The starting design was a 78-residue minibinder directed at a DNA-binding response regulator from Streptosporangiales, whose sequence here may represent one domain of the protein.

Target: MCCGRHAEVLTQAHDAIRVVGDSLRVQQRLLALLNAACEEIRAECSPDPLPGGRREDAGHPAARYGLTGRERRVLELVAAGLTNRKIARLLRISEKTVRNHLHAVFAKLGVRSRTEAALVAVRENLLNG

Starting design: SKEAQRALGIRLKAIMNIVLDFIRSGKVSLRILGELVSELELQYNILKKGGGVPPELMEELRENLEQTKREFEEAAAQ

Predicted starting complex, target first:
């Protein structure tokens, strides 16, 4: 049994929980749709059958991508939509250094573009905010 | 909490940029793109109503959403 002030606090807490819950459900749907979009791109770009069996690796989640702290930070800013120039200014480094970090990030993630890097970052929950 | 809502806003911004790239690629069906745009707008409205996302980030989300919607509509008109 709650007094009026406690009922007000509980109502506000319930509303906040609902907003977060609704947001997470929408994000789950977004991730599913992003995966479907990726499958359409693969189907359009790669009609070839796979060449053969892939070797069994201990291929667990690679925490595994080996990103340094600076590389992770650059990836976060790329996913946020910042240009190399803005990233360079924010981190107080040169654009050339940003490009070098991005080349290392792409190699470590096994991707070839900023979009793929951003997608991996979302899928693997690499964005901390 | 406000920290959780801010984190959701940051992820939403990243997803919006990915969807823009999908639209520009021309390789994703308009059906999937339309569903993506609808879910982006729904998420934006939920976070806007929640009030826990910093105002500067909300404005960035608004701008990105409008750009994404505009580019989708242009692609759909083709």
């Amino acid at each position: 049994m709650c007094c009026g002030r406690h009922a007000e606090v509980l109502t506000q807490a319930h509303d906040a929980i609902r907003v977060v819950g609704d947001s997470l459900r929408v994000q789950q749907r977004l991730l599913a749709l992003l995966n479907a979009a990726c499958e359409e791109i693969r189907a359009e770009c790669s009609p070839d059958p796979l060449p053969g069996g892939r070797r069994e690796d201990a291929g667990h989640p690679a925490a595994r991508y080996g990103l340094t702290g600076r590389e992770r930070r650059v990836l976060e800013l790329v996913a946020a939509g910042l240009t190399n120039r803005k990233i360079a200014r924010l981190l107080r480094i040169s654009e050339k250094t940003v490009r070098n970090h991005l080349h290392a990030v792409f190699a470590k993630l096994g991707v070839r573009s900023r979009t793929e890097a951003a997608l991996v970052a979302v899928r693997e929950n690499l964005l901390n905010g | 909490s406000k920290e959780a809502q801010r984190a959701l806003g940051i992820r939403l911004k990243a997803i919006m940029n990915i969807v823009l790239d999908f639209i520009r690629s021309g390789k994703v069906s308009l059906r999937i793109l339309g569903e993506l745009v609808s879910e982006l707008e729904l998420q934006y409205n939920i976070l806007k109503k929640g009030g826990g996302v910093p105002p500067e980030l909300m404005e960035e989300l608004r701008e990105n959403l409008e750009q994404t919607k505009r580019e989708f509509e242009e692609a759909a008109a083709q």

The binder lay against a mostly helical surface. On its first helix, I15, I18 and F22 covered a hydrophobic patch including the target's L30, L34, I41, L119 and V122, while R11, N17 and D21 made hydrogen bonds. A loop bearing V28 and S29 led into a second helix, which followed the target from E40 back to V19 and formed a salt bridge between binder E39 and target R29. All structures and binding outcomes were computed, not measured.

## Mutant 1: L8R/I18V

With L8R/I18V, predicted binding came out weaker than for the starting design, and the mutant could not be placed reliably. On the first helix, L8 had rested against the target's S23 and Q27, and I18 against its A118 and L119. Arginine introduced a long, charged side chain and valine shortened a hydrophobic one; either could have been responsible.

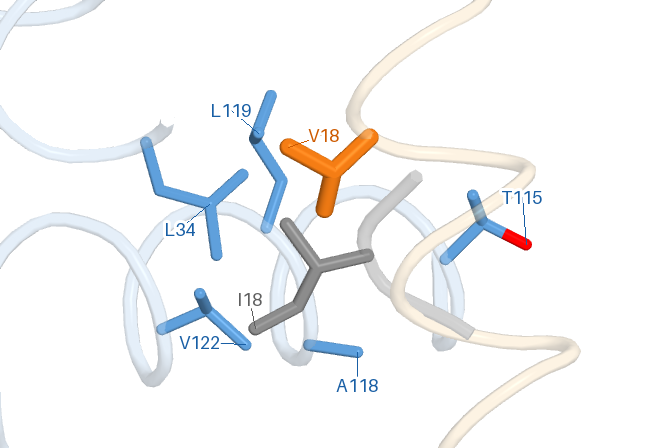
I18V near target L34, A118 and L119, with the old side chain gray, the new one orange and target residues blue. These views use one predicted model apiece and draw its polar contacts as dashes; the text counts only contacts that most of the models share.

## Mutant 2: L8V/K13L

Benchmarked against the starting design, L8V/K13L ranked higher for predicted binding. V8 still touched target Q27 but lost leucine's contact with S23 and the backbone hydrogen bond to Q27. Further along the first helix, L13 gave up lysine's hydrogen bond to the backbone of target A80 but stayed against that residue, a plausible nonpolar partner. Binder K27 also reached target I41. Neither mutation could be credited alone, and both were carried forward.

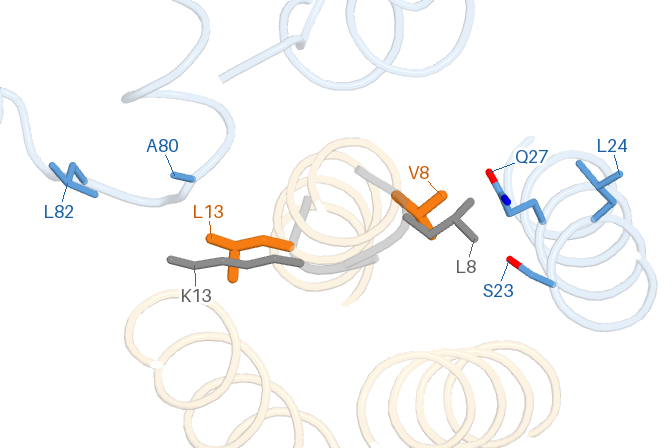
L8V and K13L with target S23, Q27 and A80.

## Mutant 3: N17T/Q43D

Under N17T/Q43D, interaction with the target was predicted to be favoured over the best design so far. T17 kept asparagine's hydrogen bond to the backbone of target A79, lost the one to A80 and touched G81. On the second helix, Q43 had hydrogen-bonded to target S23; the shorter D43 bonded to Q27 as well, which may have steadied this end of the interface. Binder A4 and Q5 settled against target V20 and V19, and V8 shifted from Q27 to S23. Both mutations were kept.

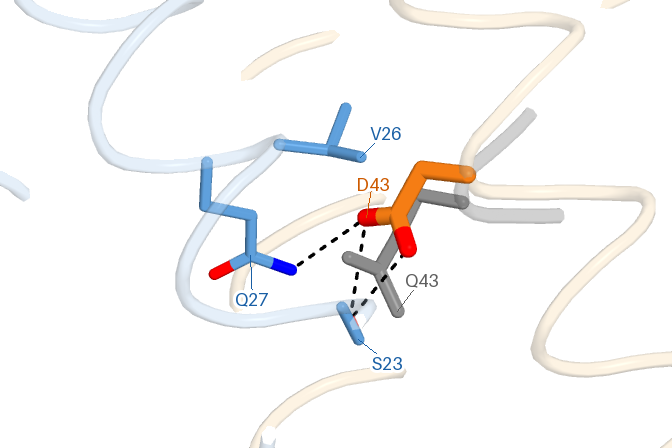
Q43D with target S23, V26 and Q27.

## Mutant 4: Q5P/D21E

With Q5P/D21E, the modelled complex seemed far more loosely bound than the best design so far, and its arrangement was uncertain. Q5 had touched target V19, and D21 had hydrogen-bonded to target T115. Proline lacks a backbone NH and may have disturbed the start of the first helix, while glutamate's extra length may have displaced the carboxylate. The two effects could not be separated.

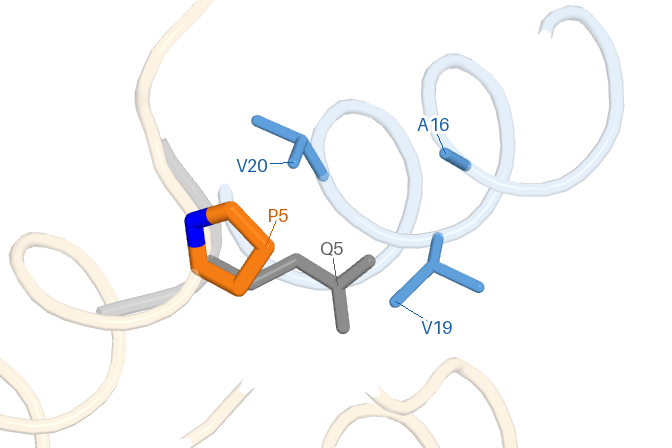
Q5P laid onto the earlier design's pose, near target A16, V19 and V20.

## Mutant 5: L36A

With L36A, predicted binding came out about equal to the best design so far. L36, on the second helix, had leaned on the target's L33 and L34, whereas alanine only grazed L30 and L33. Binder I18 and I32 picked up contacts with target L34 and L33, respectively, perhaps making up for the missing bulk. The mutation was not kept.

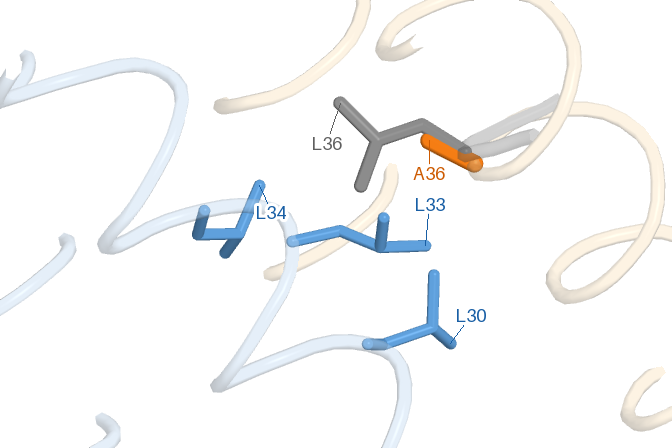
L36A with target L30, L33 and L34.

## Mutant 6: V28Y/E39Q

Benchmarked against the best design so far, V28Y/E39Q ranked far lower for predicted binding, with no dependable placement. V28, in the loop, had sat against target A37 and I41, where a tyrosine ring may have been too large. Glutamine at 39 preserved glutamate's shape but removed the charge behind the salt bridge to target R29. Either change could explain the loss.

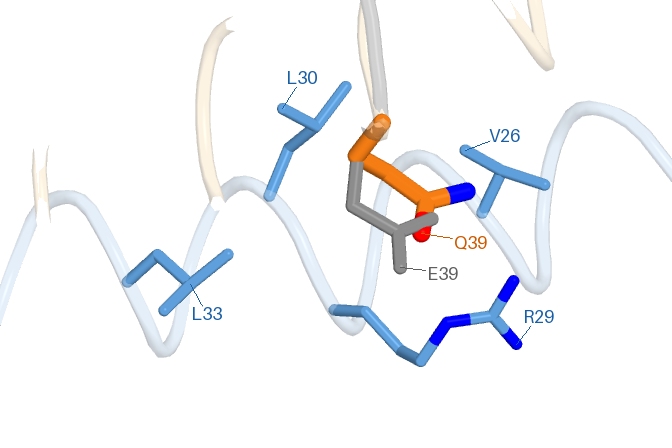
E39Q laid onto the earlier design's pose, near target R29, L30 and L33.

## Mutant 7: D43N

Under D43N, interaction with the target was predicted to be strongly disfavoured relative to the best design so far, and no reliable complex emerged. Aspartate had hydrogen-bonded to target S23 and Q27. Asparagine is nearly the same size but replaces a charged acceptor oxygen with a donor NH2, so the site appeared to prefer a short carboxylate. Glutamine had been accommodated in earlier designs, however, so charge was not an absolute requirement.

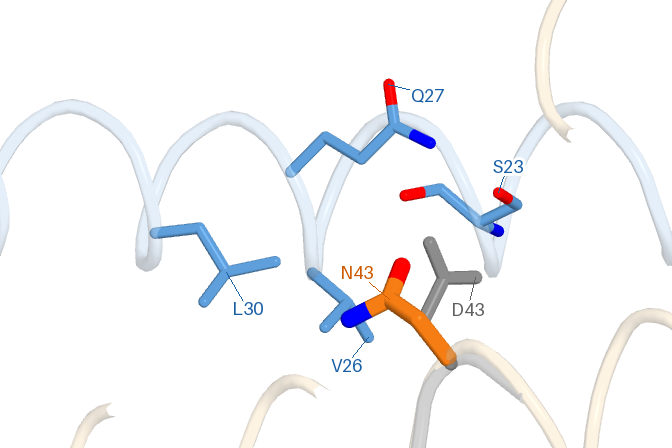
D43N laid onto the earlier design's pose, near target S23, V26 and Q27.

## Mutant 8: S1T/D21R

With S1T/D21R, the modelled complex seemed about as tightly bound as the best design so far. The binder's first residue only brushed target A16 in either form. Despite the charge reversal, R21 retained aspartate's contact and hydrogen bond with target T115, whose neutral hydroxyl can partner either side chain. Binder R11 lost its packing against target V122. Neither mutation was kept.

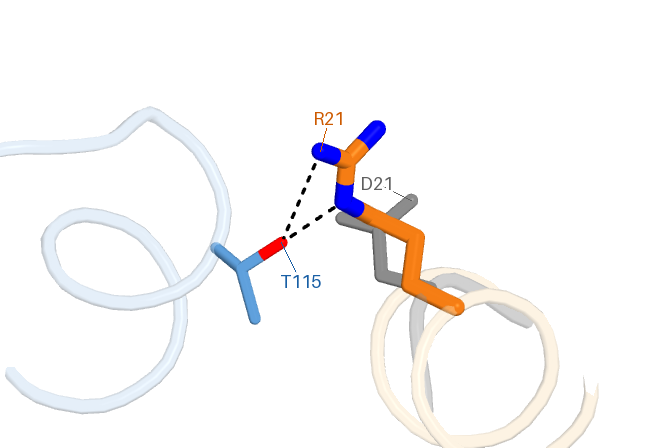
D21R with target T115.

## Mutant 9: I15V/I18L

With I15V/I18L, predicted binding came out far weaker than for the best design so far, without a trustworthy pose. In the middle of the first helix, I15 had fitted against target Q27, L30 and V122, and I18 against A118 and L119. Valine removed a carbon and leucine moved a branch. Since both remained hydrophobic, shape probably mattered at one or both positions.

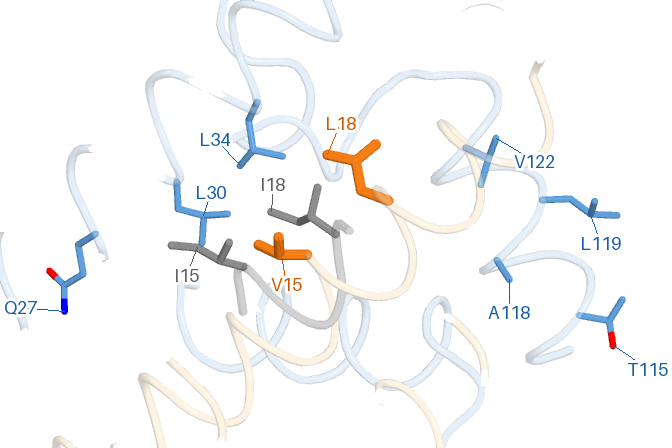
I15V and I18L with target L30, A118, L119 and V122.

## Mutant 10: R11K/L36K

Benchmarked against the best design so far, R11K/L36K ranked far lower for predicted binding and could not be positioned with confidence. R11 had hydrogen-bonded to target Q27 and the backbone of V122, a span that lysine's single amino group might not cover. K36 brought a charge to a position facing target L33 and L34. Tolerance of alanine there did not imply tolerance of charge, so both mutations remained suspect.

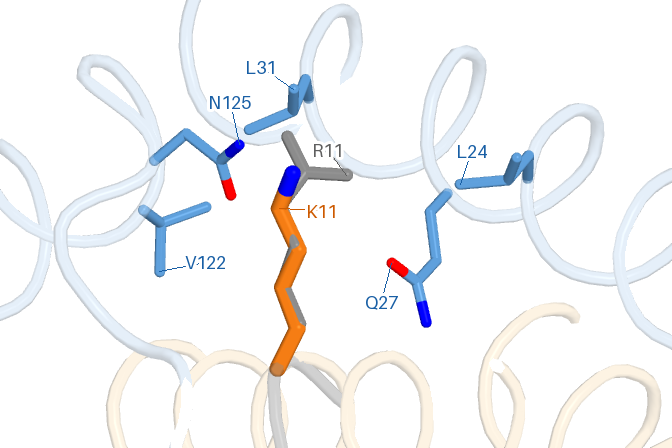
R11K laid onto the earlier design's pose, near target Q27, V122 and N125.

## Mutant 11: L40Y/D43M

Under L40Y/D43M, interaction with the target was predicted to be much less favourable than for the best design so far, and the pose was unresolved. On the second helix, L40 had contacted target L30, where tyrosine may have caused crowding. Methionine could not reproduce aspartate's hydrogen bonds to target S23 and Q27. That fitted the D43N result, although the tyrosine may also have contributed.

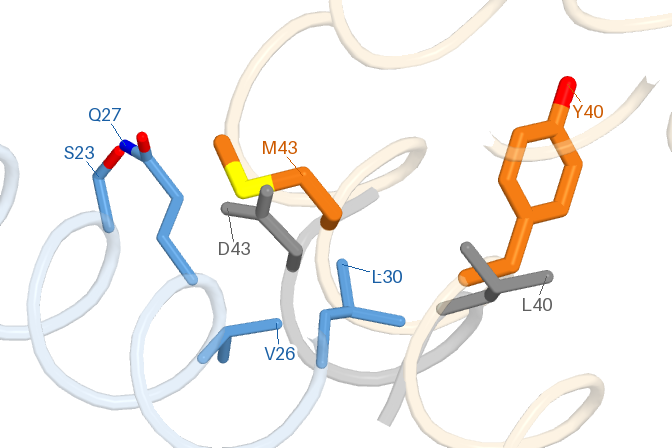
L40Y and D43M with target S23, Q27 and L30.

## Mutant 12: I10N

With I10N, the modelled complex seemed about as tightly bound as the best design so far. I10, on the first helix, had touched the target's terminal G129, while asparagine found no consistent partner. This peripheral contact apparently contributed little. The mutation was not kept.

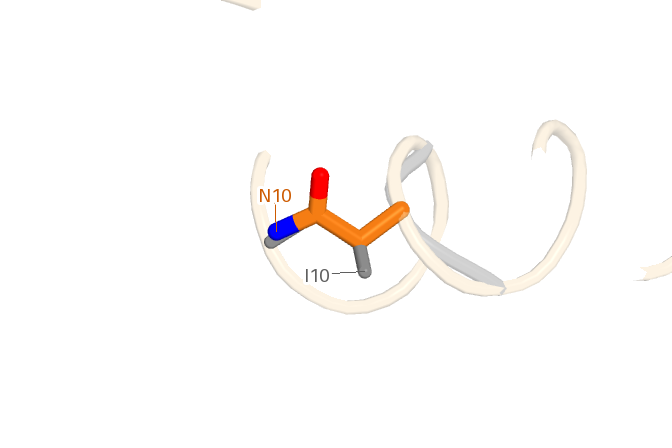
I10N, with the old binder laid onto the new pose and no target residue close enough to be drawn.

## Mutant 13: E35P/E39K

With E35P/E39K, predicted binding came out far weaker than for the best design so far, and no pose was convincing. E35 had lain against target L33, and proline there risked distorting the second helix. K39 replaced the acidic partner of target R29 with a like charge. As with E39Q, the result was consistent with a useful salt bridge, but a second mutation again prevented a firm conclusion.

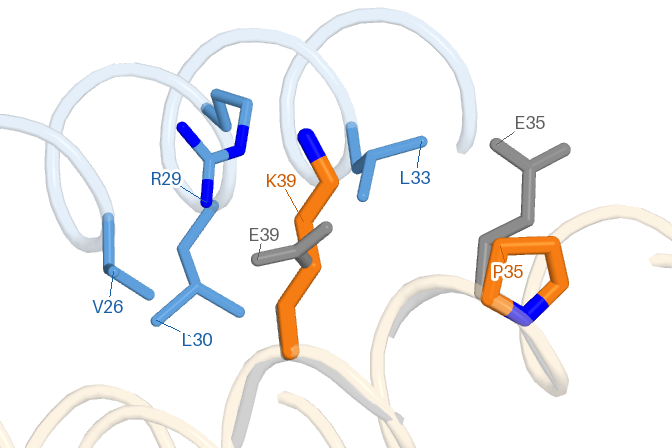
E35P and E39K laid onto the earlier design's pose, near target R29 and L33.

## Mutant 14: I15T/D21T

Benchmarked against the best design so far, I15T/D21T ranked lower for predicted binding. The smaller, polar T15 kept contact with target L30 but lost Q27 and V122, and T21 touched target T115 without aspartate's hydrogen bond. Binder R11 lost its hydrogen bonds to target Q27 and V122 and its packing on V122, suggesting that I15 may have helped support it. A new salt bridge between binder E60 and target K86 apparently did not compensate.

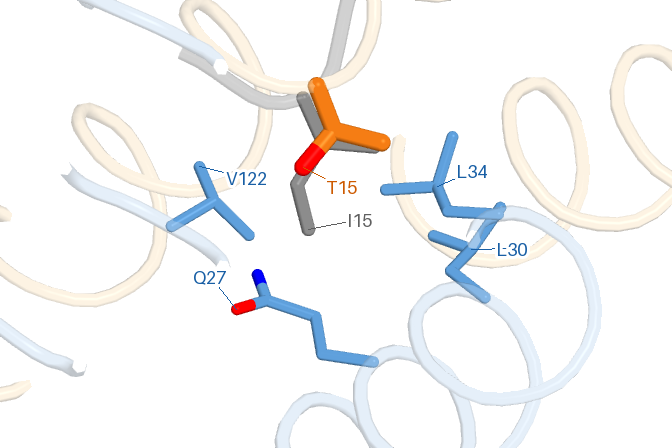
I15T with target Q27, L30 and V122.

## Mutant 15: L12F

Under L12F, interaction with the target was predicted to be strongly disfavoured relative to the best design so far, with no settled pose. L12, on the first helix, had only skimmed target Q27 and L30, so its contacts did not explain the loss. The rigid ring may have crowded the interface or disturbed the binder's own packing.

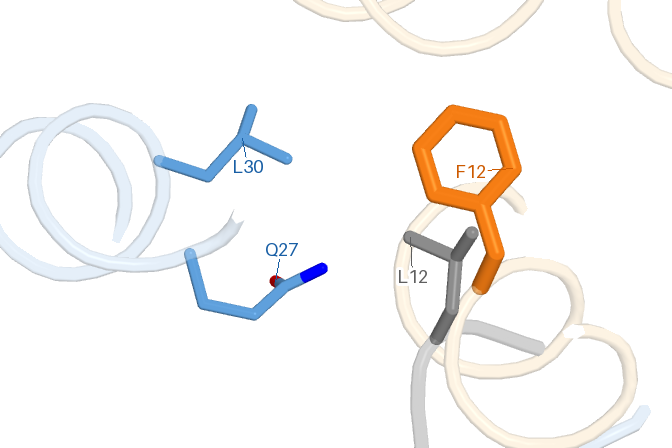
L12F with target Q27 and L30.

## Mutant 16: A14V

With A14V, the modelled complex seemed more tightly bound than the best design so far. Alanine had contacted only target A79, whereas valine also reached A118, V122 and L127. Its extra methyl groups probably filled a hydrophobic hollow beside the first helix. Nearby, binder T17 gained a hydrogen bond and D21 a salt bridge to target R114, and binder I10 met target E76. The mutation was carried forward.

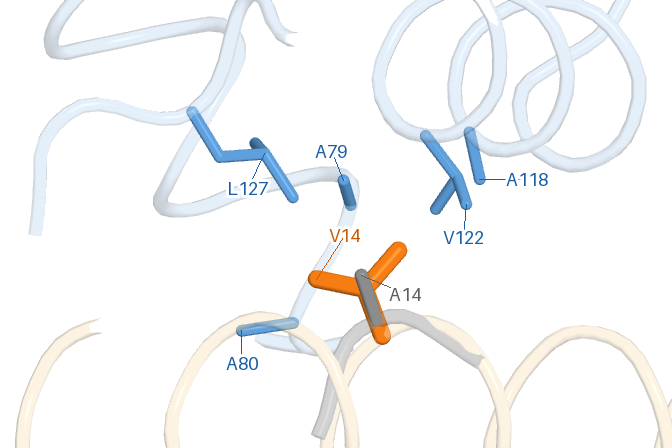
A14V with target A79, A118, V122 and L127.

## Mutant 17: L12G/L40T

With L12G/L40T, predicted binding came out far weaker than for the best design so far. G12 lost leucine's faint target contacts, and T40 scarcely reached target L30, against which L40 had rested. Binder A4, Q5 and V8 lost their contacts with target V20, V19 and S23, although binder V14 and D43 gained target A80 and L30, respectively. Glycine may have loosened the first helix, while threonine offered less hydrophobic cover; neither effect was isolated.

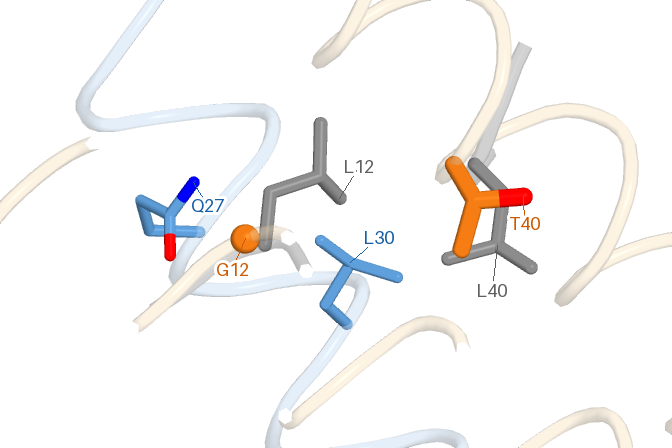
L12G and L40T with target Q27 and L30.

## What the predictions favoured

The best design overall was mutant 16, carrying L8V/K13L/A14V/N17T/Q43D. Its predicted binding was far stronger than that of the starting design, and its interface was modelled with confidence.

Final design: SKEAQRAVGIRLLVIMTIVLDFIRSGKVSLRILGELVSELELDYNILKKGGGVPPELMEELRENLEQTKREFEEAAAQ

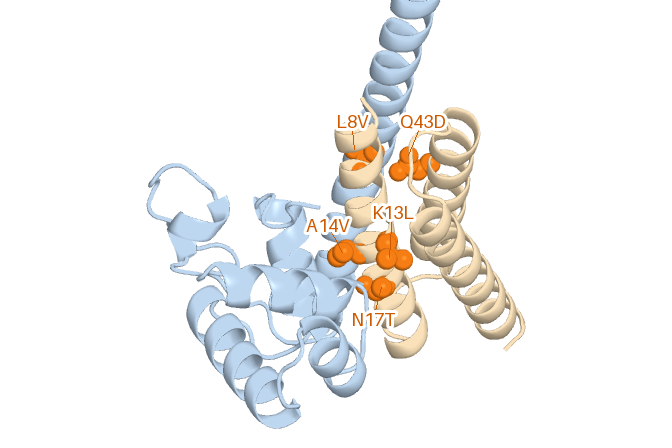
The final complex, with the target pale blue, the binder pale orange and side chains that differ from the start shown as orange spheres.

The predictions favoured closely fitted aliphatic side chains on the binder: valine at 14 among target A79, A118, V122 and L127, isoleucines at 15 and 18 against target L30, V122 and L119, and leucine at 40 against target L30. Binder F22 and V28 extended this cover to target A37 and I41. Of these, only position 14 was changed alone. V8, L13 and T17 were likewise supported only in pairs.

Among polar groups, the clearest preference was for aspartate at binder position 43, facing target S23 and Q27. Paired mutations also supported keeping R11 for target Q27 and V122, and E39 for target R29. Position 21 tolerated arginine beside target T115, though that was before aspartate had gained its salt bridge to target R114. Positions 1 and 10 appeared permissive, and 36 accepted alanine.

The predictions argued against phenylalanine at binder position 12 and asparagine at 43. Less directly, they argued against helical proline or glycine, tyrosine at 28 or 40, lysine beside the target's leucines, reshaping the central isoleucines, and removing the negative charge opposite target R29.